Fitting a nanobody to a peptidoglycan binding-like domain

A surface that mixes exposed aromatic rings with acidic side chains poses a double problem: a binder must cover the rings closely without leaving the neighbouring charges stripped of water and unpaired. The peptidoglycan binding-like domain-containing protein of Candidatus Nealsonbacteria bacterium presents such a surface. All structures and binding outcomes described here are computed rather than measured.

Target sequence: MTIEELKVKIAEISAFIAQLKAQIAQLLEKEVTEEIPANYRFTINLEYGQTNDDVRYLQIFLKAQGQEIYPEGIVSGWFGPLTKKAVIHFQEKYAQDILVPWELTAGTGFVGQTTRDKINEILGN

Starting nanobody: QVQLVESGGGLVQVGGSLRLSCVVSGSTPPHYIMGWYRQAPGKRREMVADIATNGYTAYAGSVKGRFTISRDNAKKTSYLQMNNVKPEDTGVYYCRLYSTDDYWGQGTQVTVSS

The predicted pose of the binder on its target:
């Protein structure tokens, strides 16, 4: 295979990679635009290790709170380390309502009663 | 390091009562949450009740009005009073202590029989 044939192959592969990257970005954007059901309320506790639709809705909510809360913005339905970190950021932002009743100053990453109450308040449900 | 030891588990008849205790040893922060969590066979572990150092509490809907969590800060002990127990309350009950760190006990079995 000549140098010129290799350059053509590299250009073709590079173009295909760029197309795949664009498709990935479009799929991630669609996932980001999924909405929490209009009448949904957070009624159960959520914590690290869970996988379900309630976790997916939590991730959509946290992403909507902005980059300071959930910069990664991954909506997977799995409560992993990044989701836990985002919950901690949210709890510390609203510490007066979420943490002070428990006499805590740092977020726990556990989506318990005061955290759920604040999320539901913000959602208007 | 923090260690939690549960006691008081066992067999209890439907409609009966049982009291669980959890003793904390080791160095604890000035403020922390103590909790009771349970895991039924084939199910995920779920929160039953939490209590703050100042006595603020939260309960799972399924146990509200039947179970009472309390704590004795001087003894570093939490209690779960289980009244009017149901078959659904059967499971392993874990003591939890958390703030920035998260600690679990080994669990104590509660079996509700008819």
């Amino acid at each position: 295979m000549t140098i010129e044939e290799l350059k053509v192959k590299i250009a073709e592969i590079s173009a295909f990679i760029a197309q795949l990257k664009a498709q990935i970005a479009q799929l991630l954007e669609k996932e980001v635009t999924e909405e929490i059901p209009a009448n949904y309320r957070f009624t159960i506790n959520l914590e690290y290790g869970q996988t379900n639709d309630d976790v997916r809705y939590l991730q959509i909510f946290l992403k909507a709170q902005g980059q300071e809360i959930y910069p990664e913005g991954i909506v997977s339905g799995w409560f992993g380390p990044l989701t836990k970190k985002a919950v901690i950021h949210f709890q510390e932002k609203y510490a007066q309502d979420i943490l002070v009743p428990w006499e805590l100053t740092a977020g726990t990453g556990f989506v318990g009663q005061t955290t759920r109450d604040k999320i539901n308040e913000i959602l208007g449900n | 390091q923090v260690q939690l030891v549960e006691s008081g588990g066992g067999l209890v008849q439907v409609g009966g009562s049982l009291r669980l205790s959890c003793v904390v040893s080791g160095s604890t922060p000035p403020h922390y949450i103590m909790g009771w969590y349970r895991q039924a066979p084939g199910k995920r572990r779920e929160m039953v009740a939490d209590i703050a150092t100042n006595g603020y509490t939260a309960y799972a809907g399924s146990v509200k009005g039947r179970f009472t969590i309390s704590r004795d800060n001087a003894k570093k002990t939490s209690y779960l009073q289980m009244n009017n127990v149901k078959p659904e309350d059967t499971g392993v009950y874990y003591c939890r202590l958390y703030s920035t760190d998260d600690y679990w006990g080994q669990g104590t079995q509660v079996t509700v029989s008819s």

Residues are numbered sequentially along each chain, without an antibody scheme. In the starting model, the binder's I33, D50, A52, Y56 and A58 surround the target's W102. Binder H31 and N54 meet target E103, binder Y37 and Y98 lie against target F110, and binder R96 pairs with target E47. Each round mutates the reference, meaning the best design so far, initially this nanobody.

Round 1. Y to D at position 59, applied to this binder, yields a tighter predicted binder of the target. This CDR2 residue only grazes target Q113 before and after, while binder H31 loses its hydrogen bond to target E103 and binder Y56 its contact with target T114. The contacts do not explain the gain. The mutant becomes the reference.

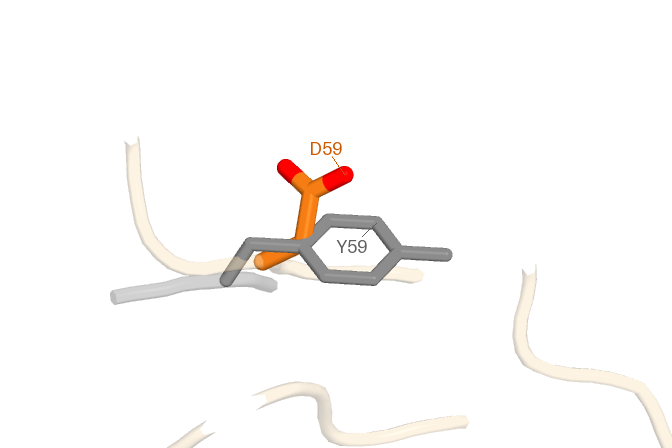
Y to D at position 59, with no target residue near enough to draw; close-ups show old side chains in gray, new ones in orange and target residues in blue. Dashes in these pictures mark polar contacts in a single prediction; a bond that most other predictions lack is treated as absent in the text.

Round 2. Grafting D to T at position 50 and S to Y at position 99 onto the reference greatly loosens its predicted grip. In the reference, D50 in CDR2 rests against target W102, and S99 in CDR3 brushes target L104, G107 and T108. Tyrosine may crowd that loop, but the mutant has no reliable placement, and neither change can be singled out.

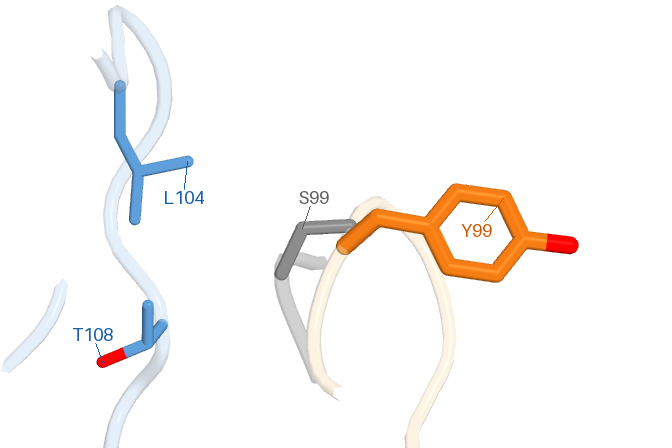
S to Y at position 99, overlaid on the earlier pose beside target L104 and T108.

Round 3. Carrying R to A at position 96 and S to G at position 99, the binder forms a far weaker predicted interaction, with no dependable binding geometry. Alanine cannot supply the salt bridge to target E47 or the contact with target F110 that R96 makes from CDR3. That loss is a plausible cause, although glycine may also make the loop more flexible.

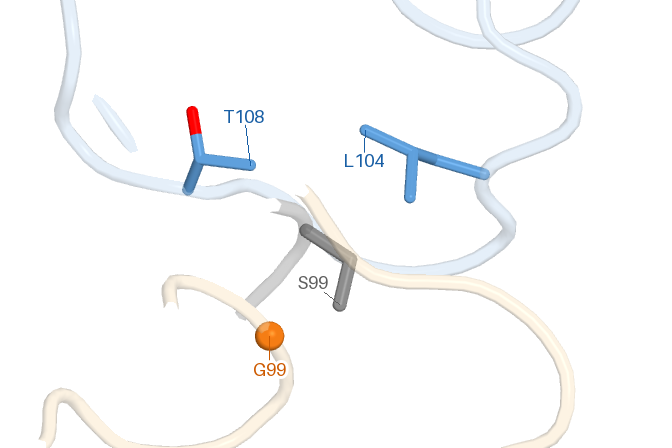
S to G at position 99, near target L104 and T108.

Round 4. Once T to W at position 53, N to D at position 54 and S to H at position 99 are introduced, predicted binding becomes much weaker and its geometry uncertain. In CDR2, T53 skims target E103, while N54 lies against it and forms a backbone hydrogen bond. Aspartate could repel this glutamate, though the two added rings may also fit poorly.

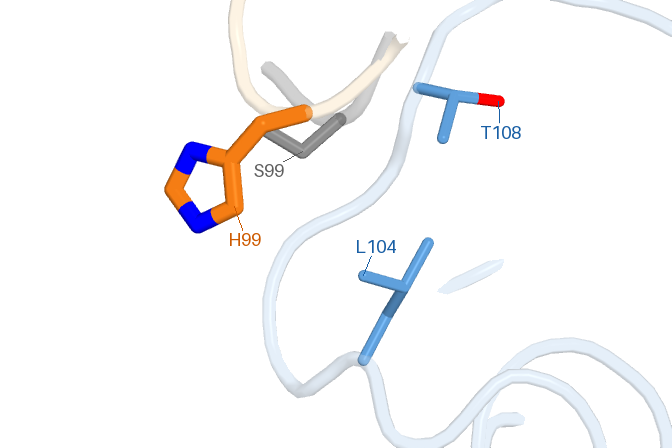
S to H at position 99, superimposed on the earlier pose with target L104 and T108.

Round 5. The model's verdict on H to R at position 31 is impaired binding. This CDR1 residue keeps its contact with target E103 and adds a salt bridge, and binder N54 gains a hydrogen bond to the same glutamate. These apparently favorable contacts leave the decline unexplained, and the reference stands.

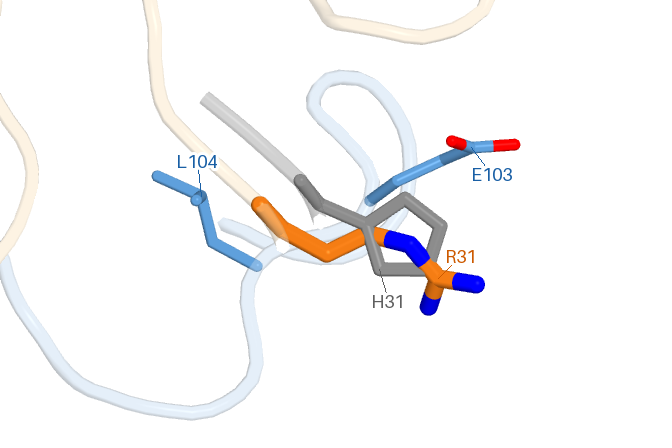
H to R at position 31, beside target E103 and L104.

Round 6. Y to T at position 98 is evaluated next, and the result is a far looser predicted binder that finds no convincing orientation. The CDR3 tyrosine lies against target T108 and F110. A short, branched threonine probably cannot replace the broad face of its ring.

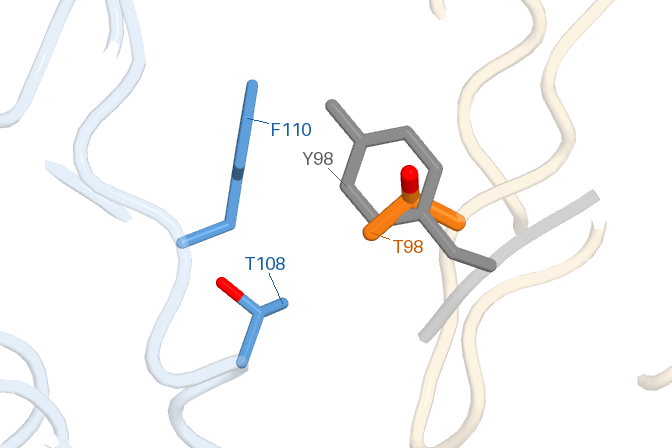
Y to T at position 98, with target T108 and F110.

Round 7. I to T at position 33 and N to I at position 54 together yield a much looser predicted binder, which cannot be placed reliably. Threonine introduces a hydroxyl where I33, in CDR1, meets the hydrophobic target residues W102 and L104. Isoleucine at 54 removes a polar side chain beside target E103. Either mismatch could contribute.

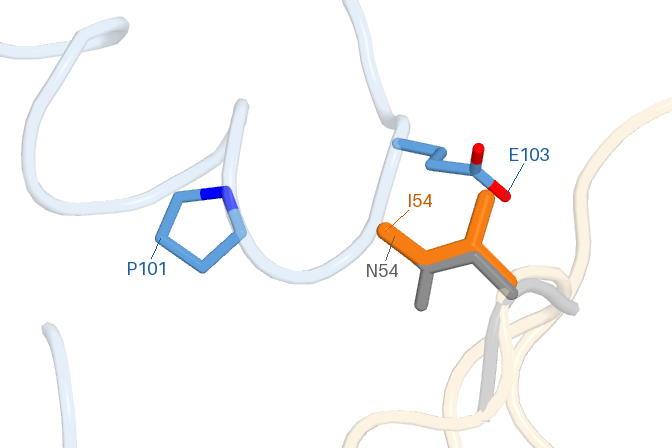
N to I at position 54, laid over the earlier pose near target P101 and E103.

Round 8. Grafting on I to M at position 33, Y to E at position 56 and R to Q at position 96 sharply loosens the modelled grip and leaves the orientation unresolved. Methionine reshapes the contact with target W102 and L104, glutamate replaces a CDR2 ring lying on target P101 and W102, and glutamine removes the charge paired with target E47. Their individual costs cannot be separated.

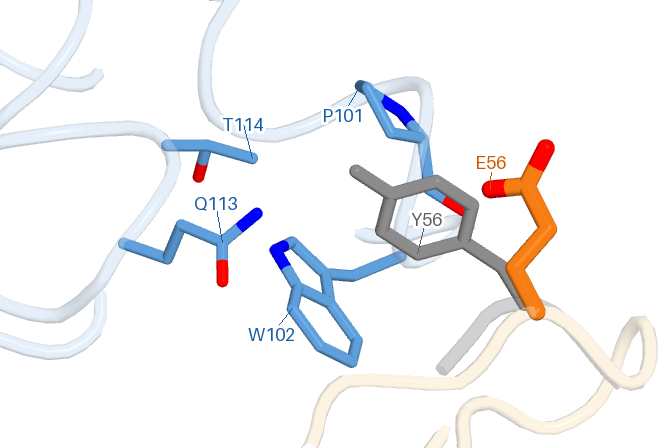
Y to E at position 56, overlaid on the earlier pose with target P101, W102, Q113 and T114.

Round 9. Carrying I to F at position 33, A to K at position 58 and Y to W at position 98, the binder is expected to interact far more weakly. The original residues at 33 and 58 touch target W102, and that at 98 touches target T108 and F110. Every replacement is larger, so crowding is conceivable, but no trustworthy complex emerges to show it.

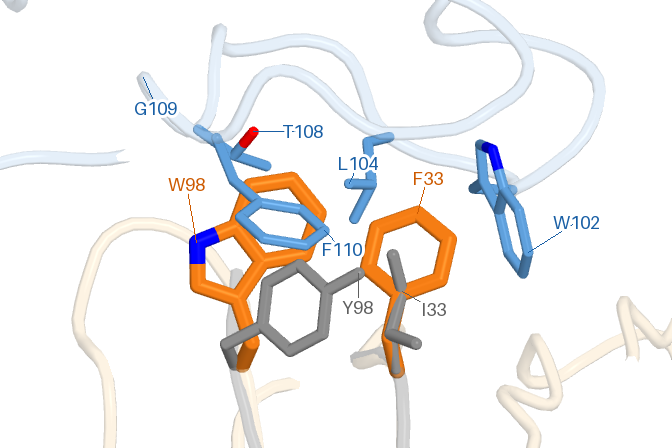
I to F at position 33 and Y to W at position 98, set on the earlier pose among target W102, L104, T108, G109 and F110.

Round 10. Once A to G at position 52, N to R at position 54 and S to N at position 99 are introduced, predicted binding becomes tighter. R54 preserves the backbone hydrogen bond and close contact with target E103 and adds a salt bridge. G52 touches target W102 less than alanine does, and N99, like serine, only brushes the target. Binder Y56 regains target T114, and binder T100 forms a hydrogen bond to the backbone of target G107. The charge pair may help, but no mutation is tested alone. All three enter the reference.

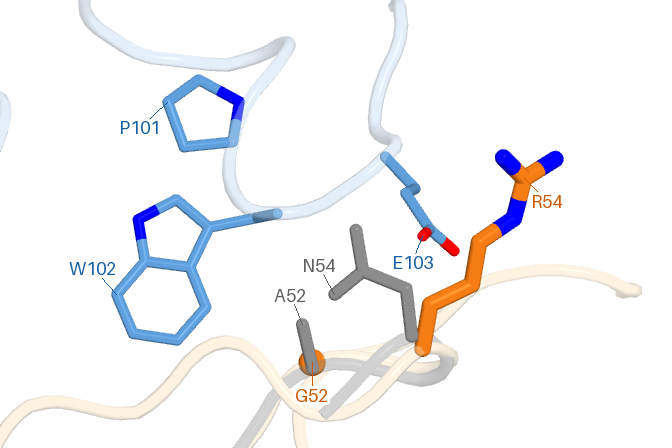
N to R at position 54 and A to G at position 52, beside target P101, W102 and E103.

Round 11. For I to L at position 33, the model returns severely impaired binding and no settled arrangement. Leucine matches isoleucine in size and hydrophobicity but branches one carbon farther out. The fit against target W102 and L104 therefore seems to depend on exact shape.

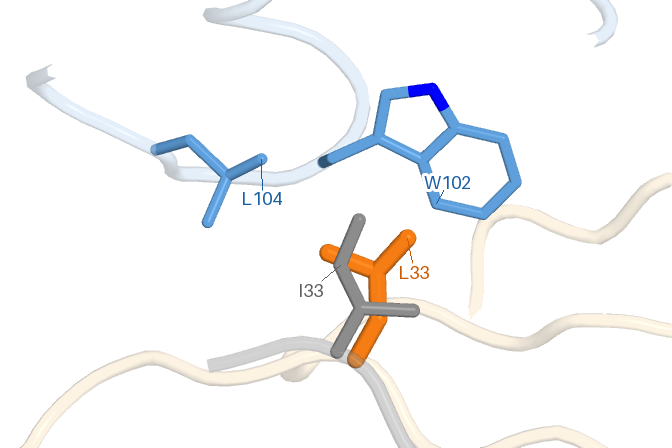
I to L at position 33, with target W102 and L104.

Round 12. The next candidate combines G to M at position 52, R to M at position 54 and T to L at position 57, and is a far looser predicted binder with an uncertain orientation. M54 cannot form the salt bridge to target E103. The other two CDR2 mutations add bulk where the reference only skims target W102, so lost charge and crowding are both possible causes.

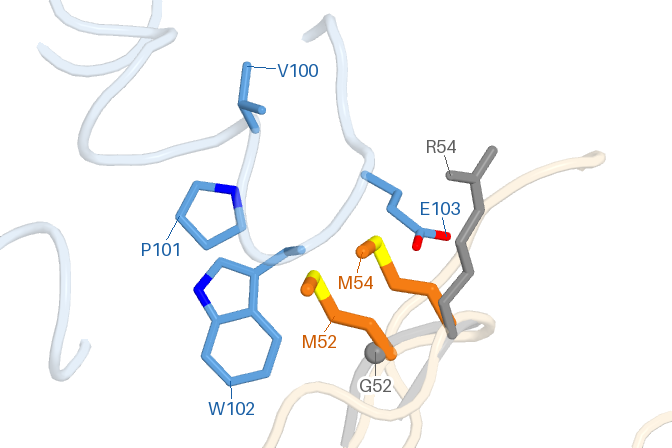
R to M at position 54 and G to M at position 52, superimposed on the earlier pose near target V100, P101, W102 and E103.

Round 13. Y to V at position 98, applied to the reference, yields a much looser predicted binder. Valine still touches target T108 but no longer reaches F110. Binder Y37, in the framework, also loses target F110, and binder T100 loses its bond to target G107. Together with the threonine result, this suggests that the tyrosine ring supports a wider patch of contacts.

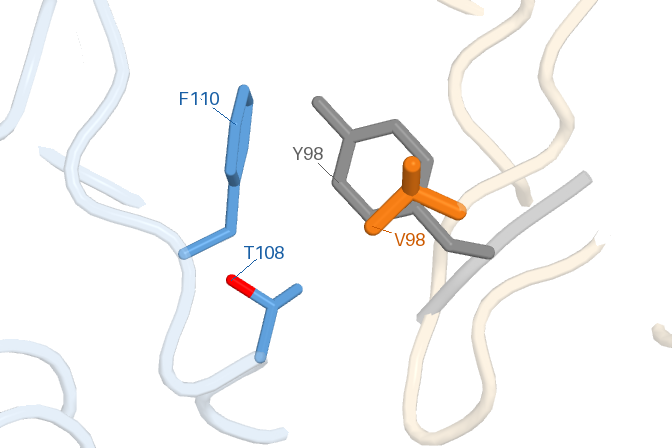
Y to V at position 98, beside target T108 and F110.

Round 14. Grafting G to P at position 52 and Y to F at position 56 onto the reference greatly loosens its predicted grip, leaving no credible placement. Proline constrains the CDR2 backbone next to target W102. Phenylalanine retains the ring that meets target P101, W102 and T114 but lacks the hydroxyl. Which change matters more is unknown.

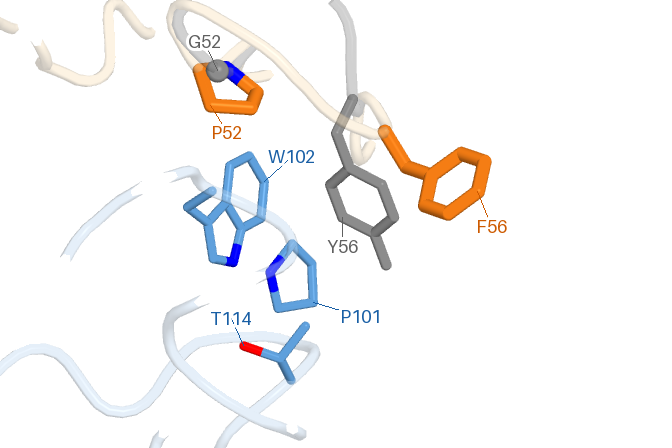
Y to F at position 56 and G to P at position 52, laid over the earlier pose with target P101, W102 and T114.

Round 15. Carrying H to R at position 31 and D to S at position 102, the binder forms a stronger predicted interaction than the reference. R31 rests against target E103, which histidine only grazes in this background. In CDR3, serine makes no steady target contact but removes a negative charge near target E47. Binder T100 gains a backbone hydrogen bond to target K84, while binder R96 loses contact with target F110. Since R31 alone is unfavorable in round 5, relief of repulsion is a plausible explanation, although the background has also changed. Both mutations are kept.

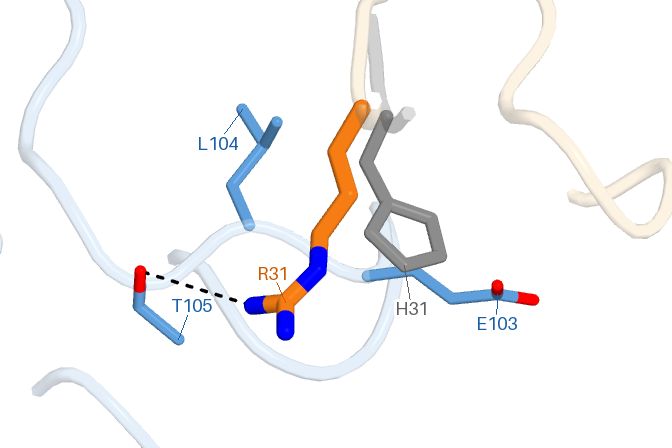
H to R at position 31, near target E103, L104 and T105.

Round 16. Once I to Q at position 33 is introduced, the binder is predicted to be far weaker and has no well-defined position on the target. A polar amide probably suits the hydrophobic faces of target W102 and L104 poorly, and it also lacks isoleucine's shape.

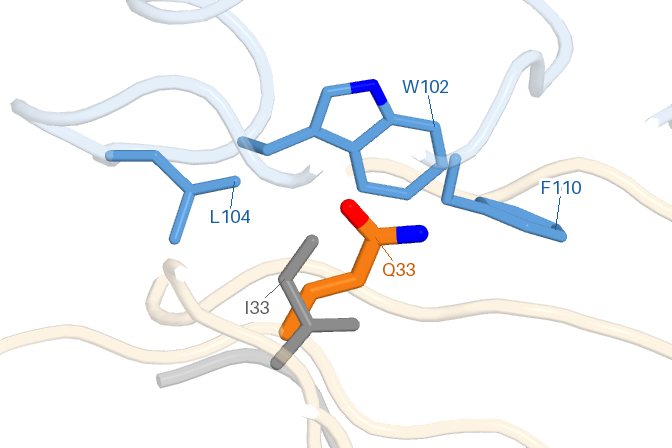
I to Q at position 33, among target W102, L104 and F110.

The best design overall comes from round 15 and carries R31, G52, R54, D59, N99 and S102. Its interface is modelled with confidence, and its predicted binding is far better than that of the starting nanobody.

Final sequence: QVQLVESGGGLVQVGGSLRLSCVVSGSTPPRYIMGWYRQAPGKRREMVADIGTRGYTADAGSVKGRFTISRDNAKKTSYLQMNNVKPEDTGVYYCRLYNTDSYWGQGTQVTVSS

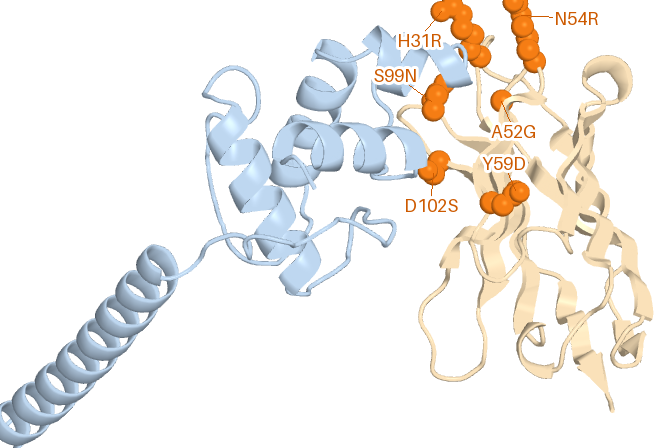
The final complex, with the target in pale blue, the binder in pale orange and side chains that differ from the start as orange spheres.

The predictions favor a binder that closely covers the target's hydrophobic residues and complements its acids. The firmest preferences are isoleucine at binder position 33, against target W102 and L104, and tyrosine at 98, against target T108 and F110. Binder Y37, D50, Y56 and A58 complete this cover, though none is tested alone. With less certainty, the predictions favor arginine at 54 facing target E103, arginine at 96 facing target E47, and a neutral residue at binder position 102. They argue against even conservative replacement of I33, against small side chains at 98, and against assuming that an added salt bridge must help.